The target is a DUF5329 domain-containing protein from Acinetobacter.

Target sequence: MKKIYFFFTLALICISASSFAKKMEDDEFHRYLKQNNELGQQYHNDLSVAIVTGDRQAIPNKICAIYKISLEQAKIAKENKHLKNSHQAETLATENINNLEAILTPHQKPITKYCQVTKRTNTD

Starting minibinder: NEEEEEEEEEEAEELLEFLREVFRRMTYKQFRKFKKFNLKFLAEILSVSDDPSDPEDEEEAFERARRRYAREVMKLLDEFEEEREEEEEEEE

All structures and outcomes here are computed predictions; binding was never measured.

Problem: Should the binder mutations F34M, K36Q and S47G go into an affinity-maturation round?

Solution: No; predicted binding falls far below the baseline, the best design so far, which remains the starting sequence. In the binder's second helix, Phe34 rests against target His44 and Ser48, Lys36 grazes target Glu95, and Ser47 hydrogen-bonds to target His107. The variant cannot be placed reliably. Losing an aromatic ring or adding a helix-weakening glycine could be responsible.

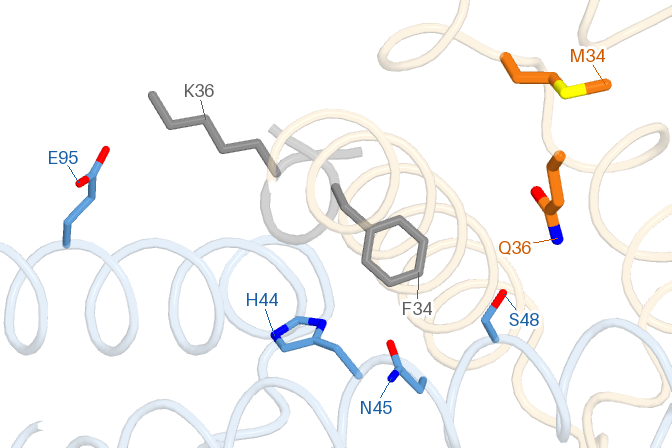
F34M and K36Q are overlaid on the earlier pose near target His44, Ser48 and Glu95, with old side chains gray, new ones orange and target residues blue. Each close-up shows one of several predicted models, with close polar atoms joined by dashes; a bond that most other predictions lack is treated as absent in the text.

Problem: Determine whether predicted binding rises after N38L, F62L and Y69F.

Solution: No, it falls sharply, and the baseline stays. Leu38 trades asparagine's hydrogen bonds with target His44 for packing on target His44, Leu47 and Ser48. In the third helix, Leu62 only brushes target Arg56, whereas Phe62 covers target Gly54, Arg56 and Ile59. Phe69 keeps tyrosine's packing but lacks the hydroxyl that bonds to target Ser48. Any of these losses may contribute.

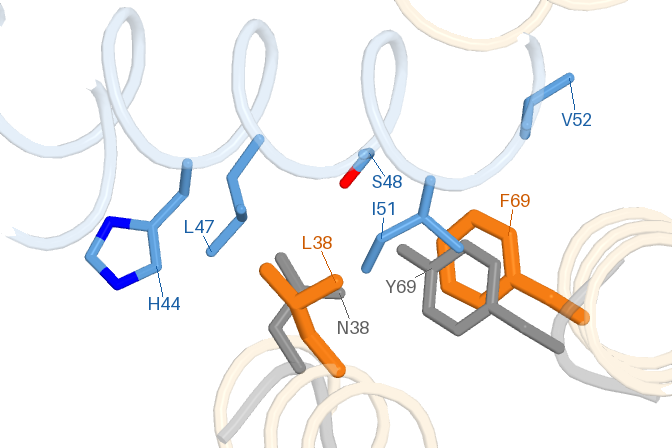
Y69F and N38L appear with target His44, Leu47, Ser48, Ile51 and Val52.

Problem: Is the L16F, F34W, Y69L variant worth synthesizing for tighter binding?

Solution: No, it is predicted to bind far worse, and no dependable pose emerges. In the baseline, first-helix Leu16 meets target Val49 and Thr53, while Tyr69 lies against target Ser48, Ile51 and Val52. Enlarging residues 16 and 34 while removing Tyr69's ring may spoil the fit.

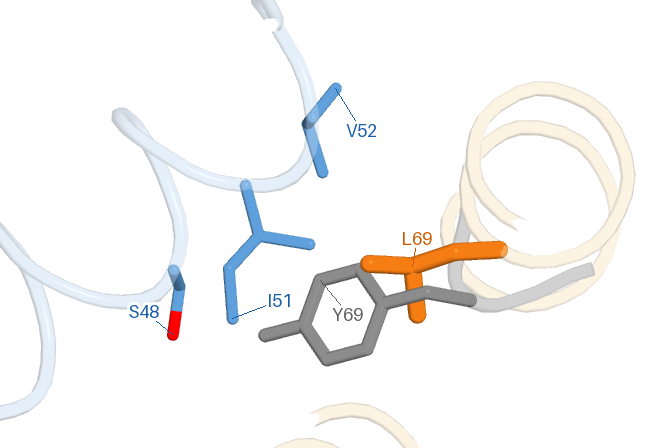
Y69L is shown beside target Ser48, Ile51 and Val52.

Problem: Does the L16A, F23I, F62L variant hold the target more tightly?

Solution: Seemingly not; its modelled grip loosens. Ala16 no longer reaches target Thr53, first-helix Ile23 keeps target Asn45 but loses target Gln41 and Ser48, and Leu62 retains only target Arg56. The smaller side chains probably cover too little surface, although binder Arg20 now meets target Val49.

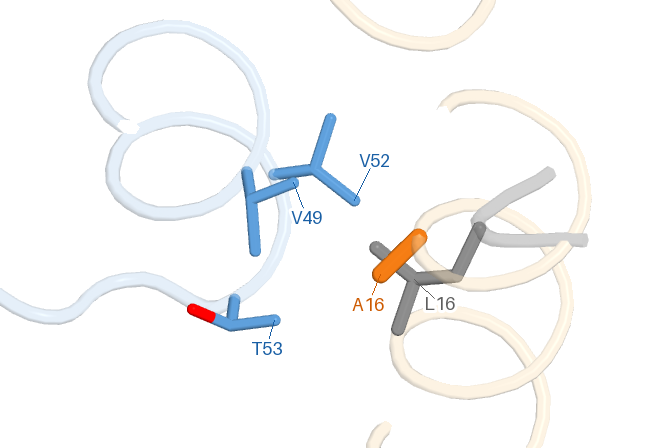
L16A is shown with target Val49, Val52 and Thr53.

Problem: Describe the change in predicted affinity resulting from E58L and F62L.

Solution: Predicted affinity falls. In the third helix, Leu58 exchanges glutamate's salt bridge with target Arg56 for packing on target Ile59 and Pro60. Leu62 keeps phenylalanine's partners this time and adds target Ile51. The extra nonpolar contact apparently cannot make up for losing the charge pair and the ring.

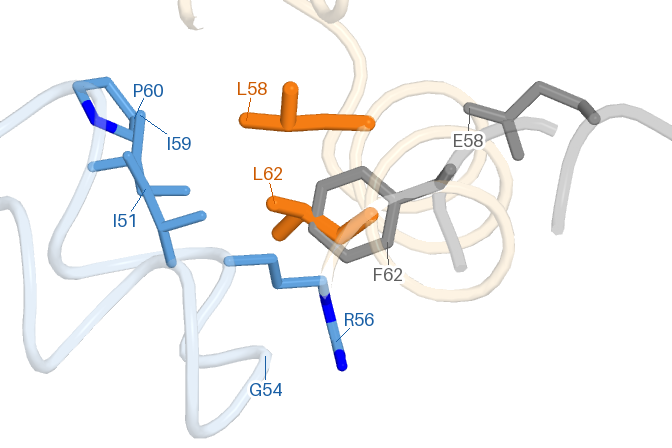
F62L and E58L appear with target Ile51, Arg56, Ile59 and Pro60.

Problem: Should L15T and A70I go into affinity maturation?

Solution: Yes; they improve predicted binding and enter the baseline. First-helix Thr15 touches target Val52 just as leucine does. Third-helix Ile70 also reaches that valine, where alanine has no lasting contact, and binder Leu19 settles against target Ser48. Closer packing around the valine may help, but neither mutation is tested alone.

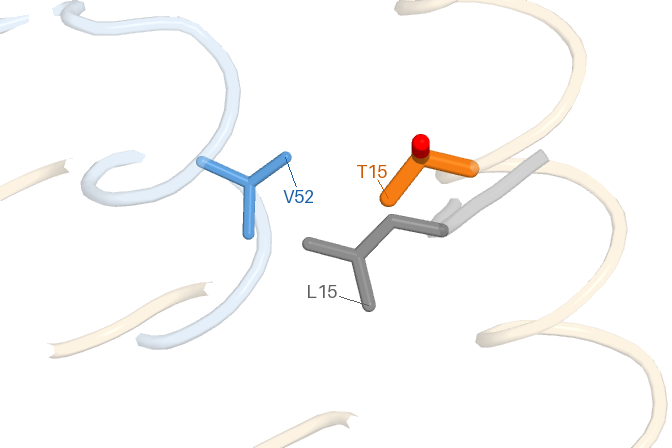
L15T is shown beside target Val52.

Problem: Determine whether predicted binding rises after L16Y and F23Y.

Solution: No, it stays about flat, so the baseline stands. Tyr16 keeps target Val49 but loses target Thr53. Tyr23 preserves packing on target Gln41 and Asn45 and adds a hydrogen bond to the backbone of target Gln42. Gains and losses may cancel.

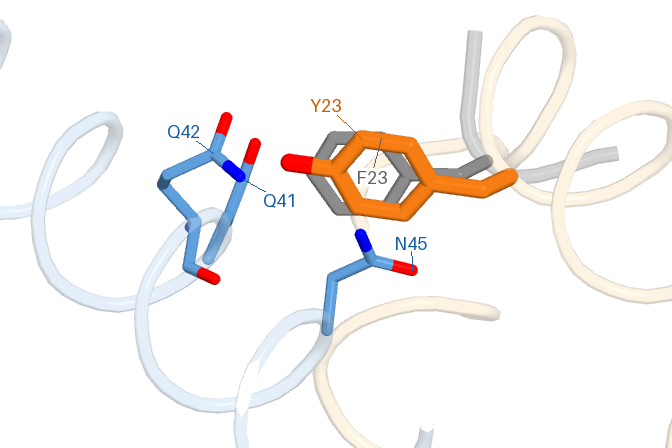
F23Y appears with target Gln41, Gln42 and Asn45.

Problem: Is the L42V, L46Q variant worth synthesizing for tighter binding?

Solution: Probably not; predicted binding is essentially unchanged. In the second helix, Val42 keeps target Ile63 and Ile103 but loses target Leu47. Gln46 meets target Ile103 in place of target Ile63 and Leu104. This nonpolar patch seems to tolerate smaller or more polar partners.

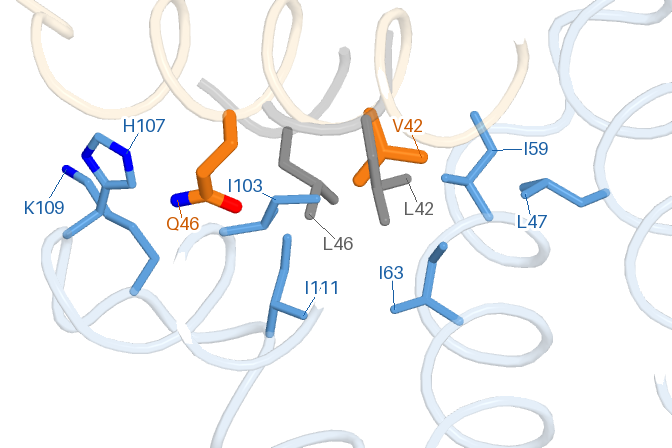
L42V and L46Q appear with target Leu47, Ile63 and Ile103.

Problem: Does the L39N, Y69L variant hold the target more tightly?

Solution: Seemingly not; its predicted grip is much weaker. Second-helix Leu39 lies against target His44, Asn99 and Leu100, whereas Asn39 meets only target Ile103. Leu69 makes no persistent contact, giving up tyrosine's packing and hydrogen bond. Both substitutions plausibly leave nonpolar surface poorly covered.

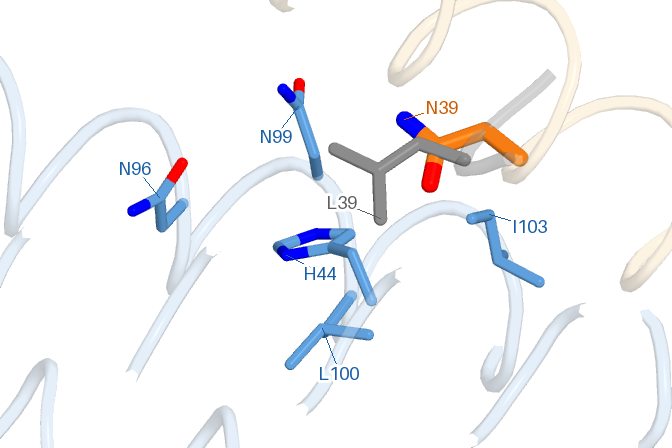
L39N is shown with target His44, Asn99, Leu100 and Ile103.

Problem: Describe the change in predicted affinity resulting from F34I, V48P and D50P.

Solution: Predicted affinity falls steeply, and the pose becomes uncertain. Baseline Phe34 covers target His44, Asn45 and Ser48, while binder Val48 only skims target Arg56 and Asp50 has no stable partner. Besides the lost ring, the prolines may distort the second helix, since proline cannot donate a backbone hydrogen bond.

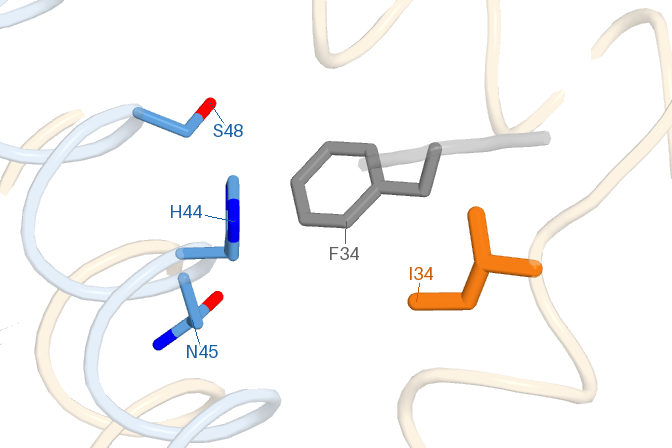
F34I is overlaid on the earlier pose near target His44, Asn45 and Ser48.

Problem: Should F18M, N38L and R84N go into affinity maturation?

Solution: Yes; predicted binding improves, and all three join the baseline. Residues 18 and 84 make no sustained target contact before or after. Leu38 gives up hydrogen bonds to target His44 and packs against that ring and target Leu47. A nonpolar side chain may suit this spot, though indirect effects of the other mutations remain possible. The earlier decline with N38L may therefore reflect its companions, F62L and Y69F.

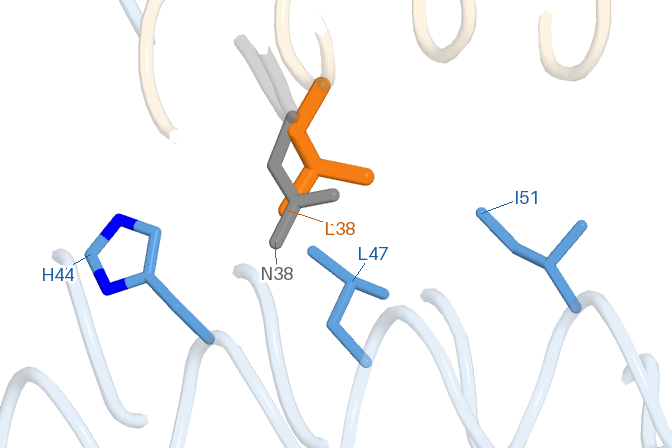
N38L appears with target His44, Leu47 and Ile51.

Problem: Determine whether predicted binding rises after F23I and R66G.

Solution: No, it falls. Ile23 still touches target Gln41 and Asn45, adding a backbone hydrogen bond to the former. Third-helix Arg66 packs on target Val52 and bonds to its backbone, whereas Gly66 hardly makes contact. Binder Thr15 also loses that valine, so support around it probably weakens.

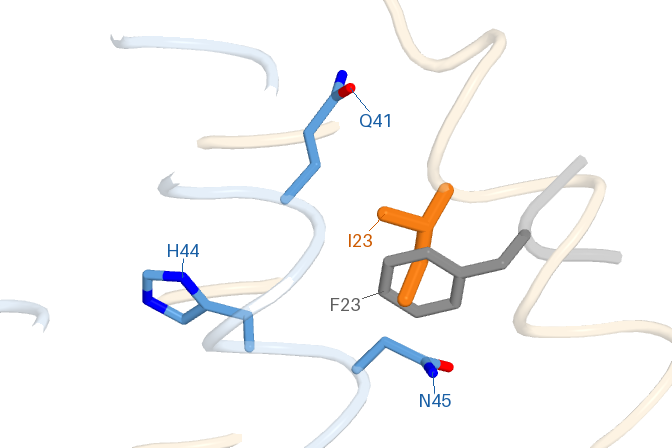
F23I is shown with target Gln41, His44 and Asn45.

Problem: Is the F34N, L38M variant worth synthesizing for tighter binding?

Solution: No, it is expected to bind worse. Asn34 loses target His44 and only grazes target Ser48. Met38 keeps leucine's partners and extends to target Ser48 and Ile51. The missing ring is the likelier cause, as every variant replacing Phe34 so far fares poorly.

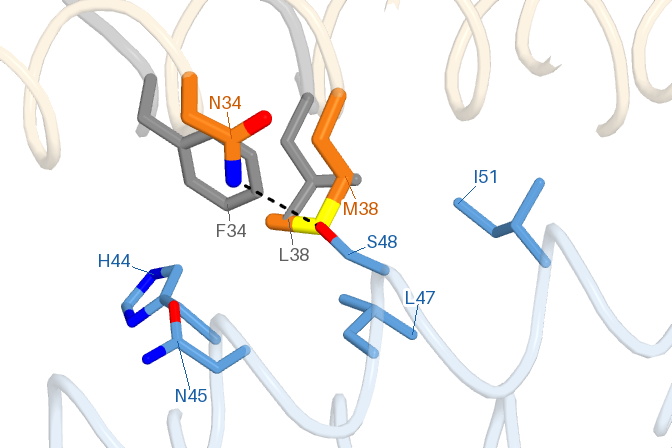
L38M and F34N appear with target His44, Leu47, Ser48 and Ile51.

Problem: Does the F31M, K35Y, L39R variant hold the target more tightly?

Solution: Seemingly not; the computed grip slackens. Along the second helix, Met31 keeps target Gln41 but loses target His44. Tyr35 touches both but forfeits lysine's hydrogen bond to target Asn96. Arg39 retains target Asn99 and Ile103, although its charge may sit poorly beside the isoleucine.

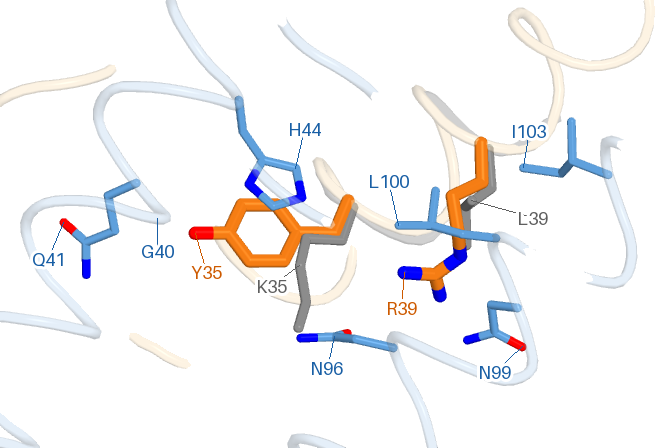
L39R and K35Y appear with target Gln41, His44, Asn96, Asn99 and Ile103.

Problem: Describe the change in predicted affinity resulting from L42M, E59V and F62L.

Solution: Predicted affinity falls. Met42 adds target Ile51 and Ile59 to leucine's contacts, while binder Val59 loses glutamate's faint contact with target Arg56. Leu62 keeps that arginine but leaves target Gly54 and Ile59. F62L again accompanies a decline, suggesting that the broad ring fits better.

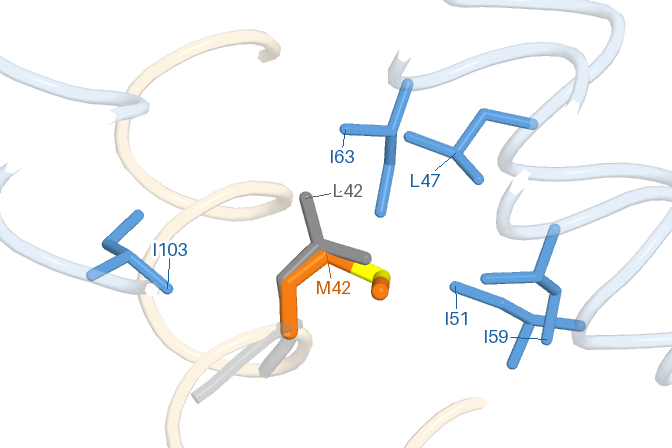
L42M is shown with target Leu47, Ile51, Ile59 and Ile63.

Problem: Should T15V and I70A go into affinity maturation?

Solution: They are optional; predicted binding is about the same, and the baseline is kept. Val15, similar in shape to threonine, still touches target Val52, while Ala70 falls short of it. Ile70's contact thus seems dispensable, at least alongside Val15.

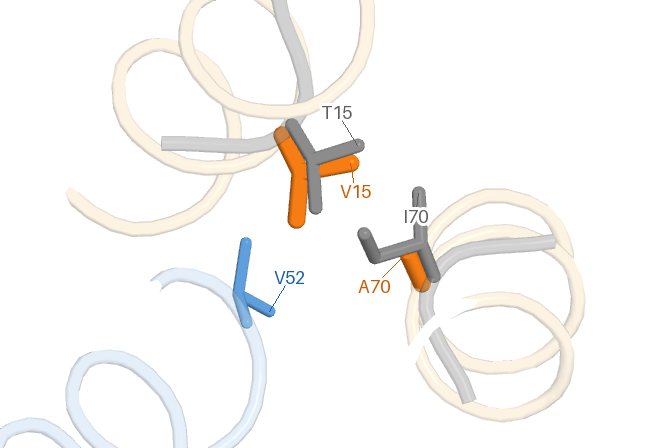
T15V and I70A appear beside target Val52.

Problem: Determine whether predicted binding rises after A12V, F23W and I45L.

Solution: No, it holds roughly level. First-helix Val12 firms up contact with target Val52, Trp23 adds target His44, and second-helix Leu45 meets target Ile51 as isoleucine does. Meanwhile binder Leu19 loses target Ser48 and Phe62 loses target Gly54, perhaps offsetting the gains.

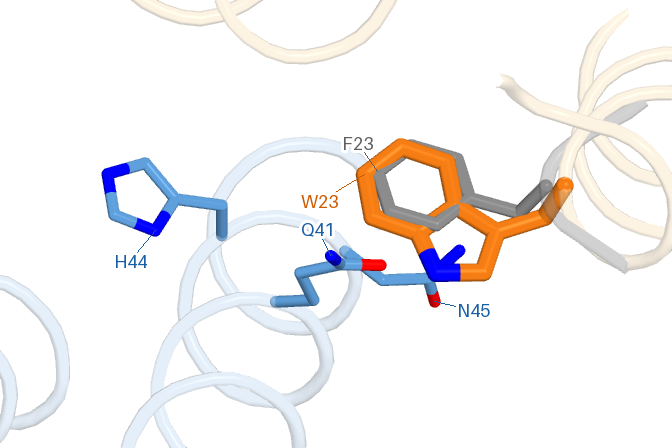
F23W is shown with target Gln41, His44 and Asn45.

Problem: Is the F23Y, I45M, Y69L variant worth synthesizing for tighter binding?

Solution: No, it is predicted to bind far worse. Tyr23 keeps its partners and adds target Gln42, while Met45 leaves target Ile51 and scarcely reaches target Ile59. Leu69 retains target Ile51 but loses target Val52 and the hydrogen bond to target Ser48. Since F23Y is tolerated earlier and every Tyr69 replacement accompanies a large decline, Y69L is the leading suspect.

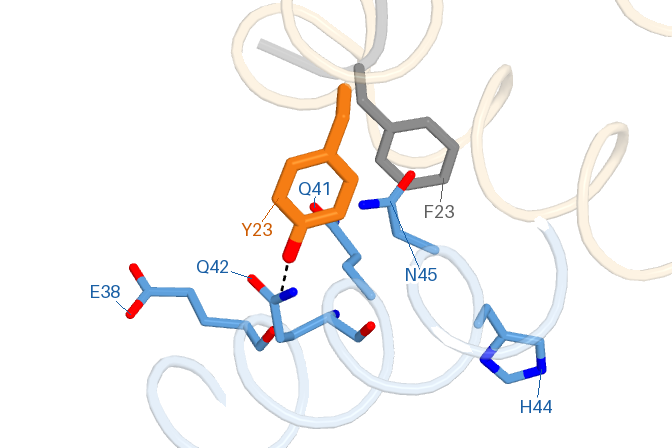
F23Y appears with target Gln41, Gln42 and Asn45.

The best design carries L15T, F18M, N38L, A70I and R84N, and is predicted to bind better than the start, with a confidently modelled interface.

Final sequence: NEEEEEEEEEEAEETLEMLREVFRRMTYKQFRKFKKFLLKFLAEILSVSDDPSDPEDEEEAFERARRRYIREVMKLLDEFEEENEEEEEEEE

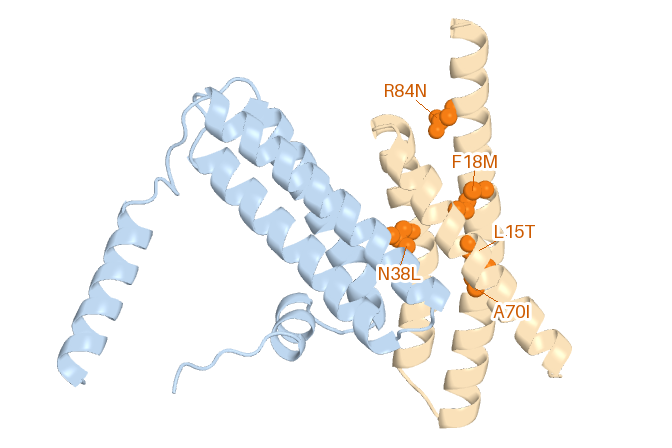
The final complex shows the target in pale blue, the binder in pale orange and the changed side chains as orange spheres.

The predictions favor a binder that covers the target helix from Gln41 to Thr53 with aromatic and aliphatic side chains. Because mutations come in groups, each preference is an inference. The clearest are binder Tyr69, with its ring on target Ile51 and Val52 and its hydroxyl on target Ser48; Phe34 against target His44 and Ser48; and Phe62 across target Gly54, Arg56 and Ile59.

Leucine appears to suit binder positions 38 and 39, facing target Leu47 and Ile103 respectively, and position 23 accepts several aromatic rings. The favored designs also keep Lys35 bonded to target Asn96, Glu58 paired with target Arg56, and Arg66 bonded to the backbone of target Val52. Binder positions 15, 42, 46 and 70 allow some latitude. The predictions argue against replacing Phe34, Phe62 or Tyr69, making position 39 polar, or putting glycine or proline into the contacting helices.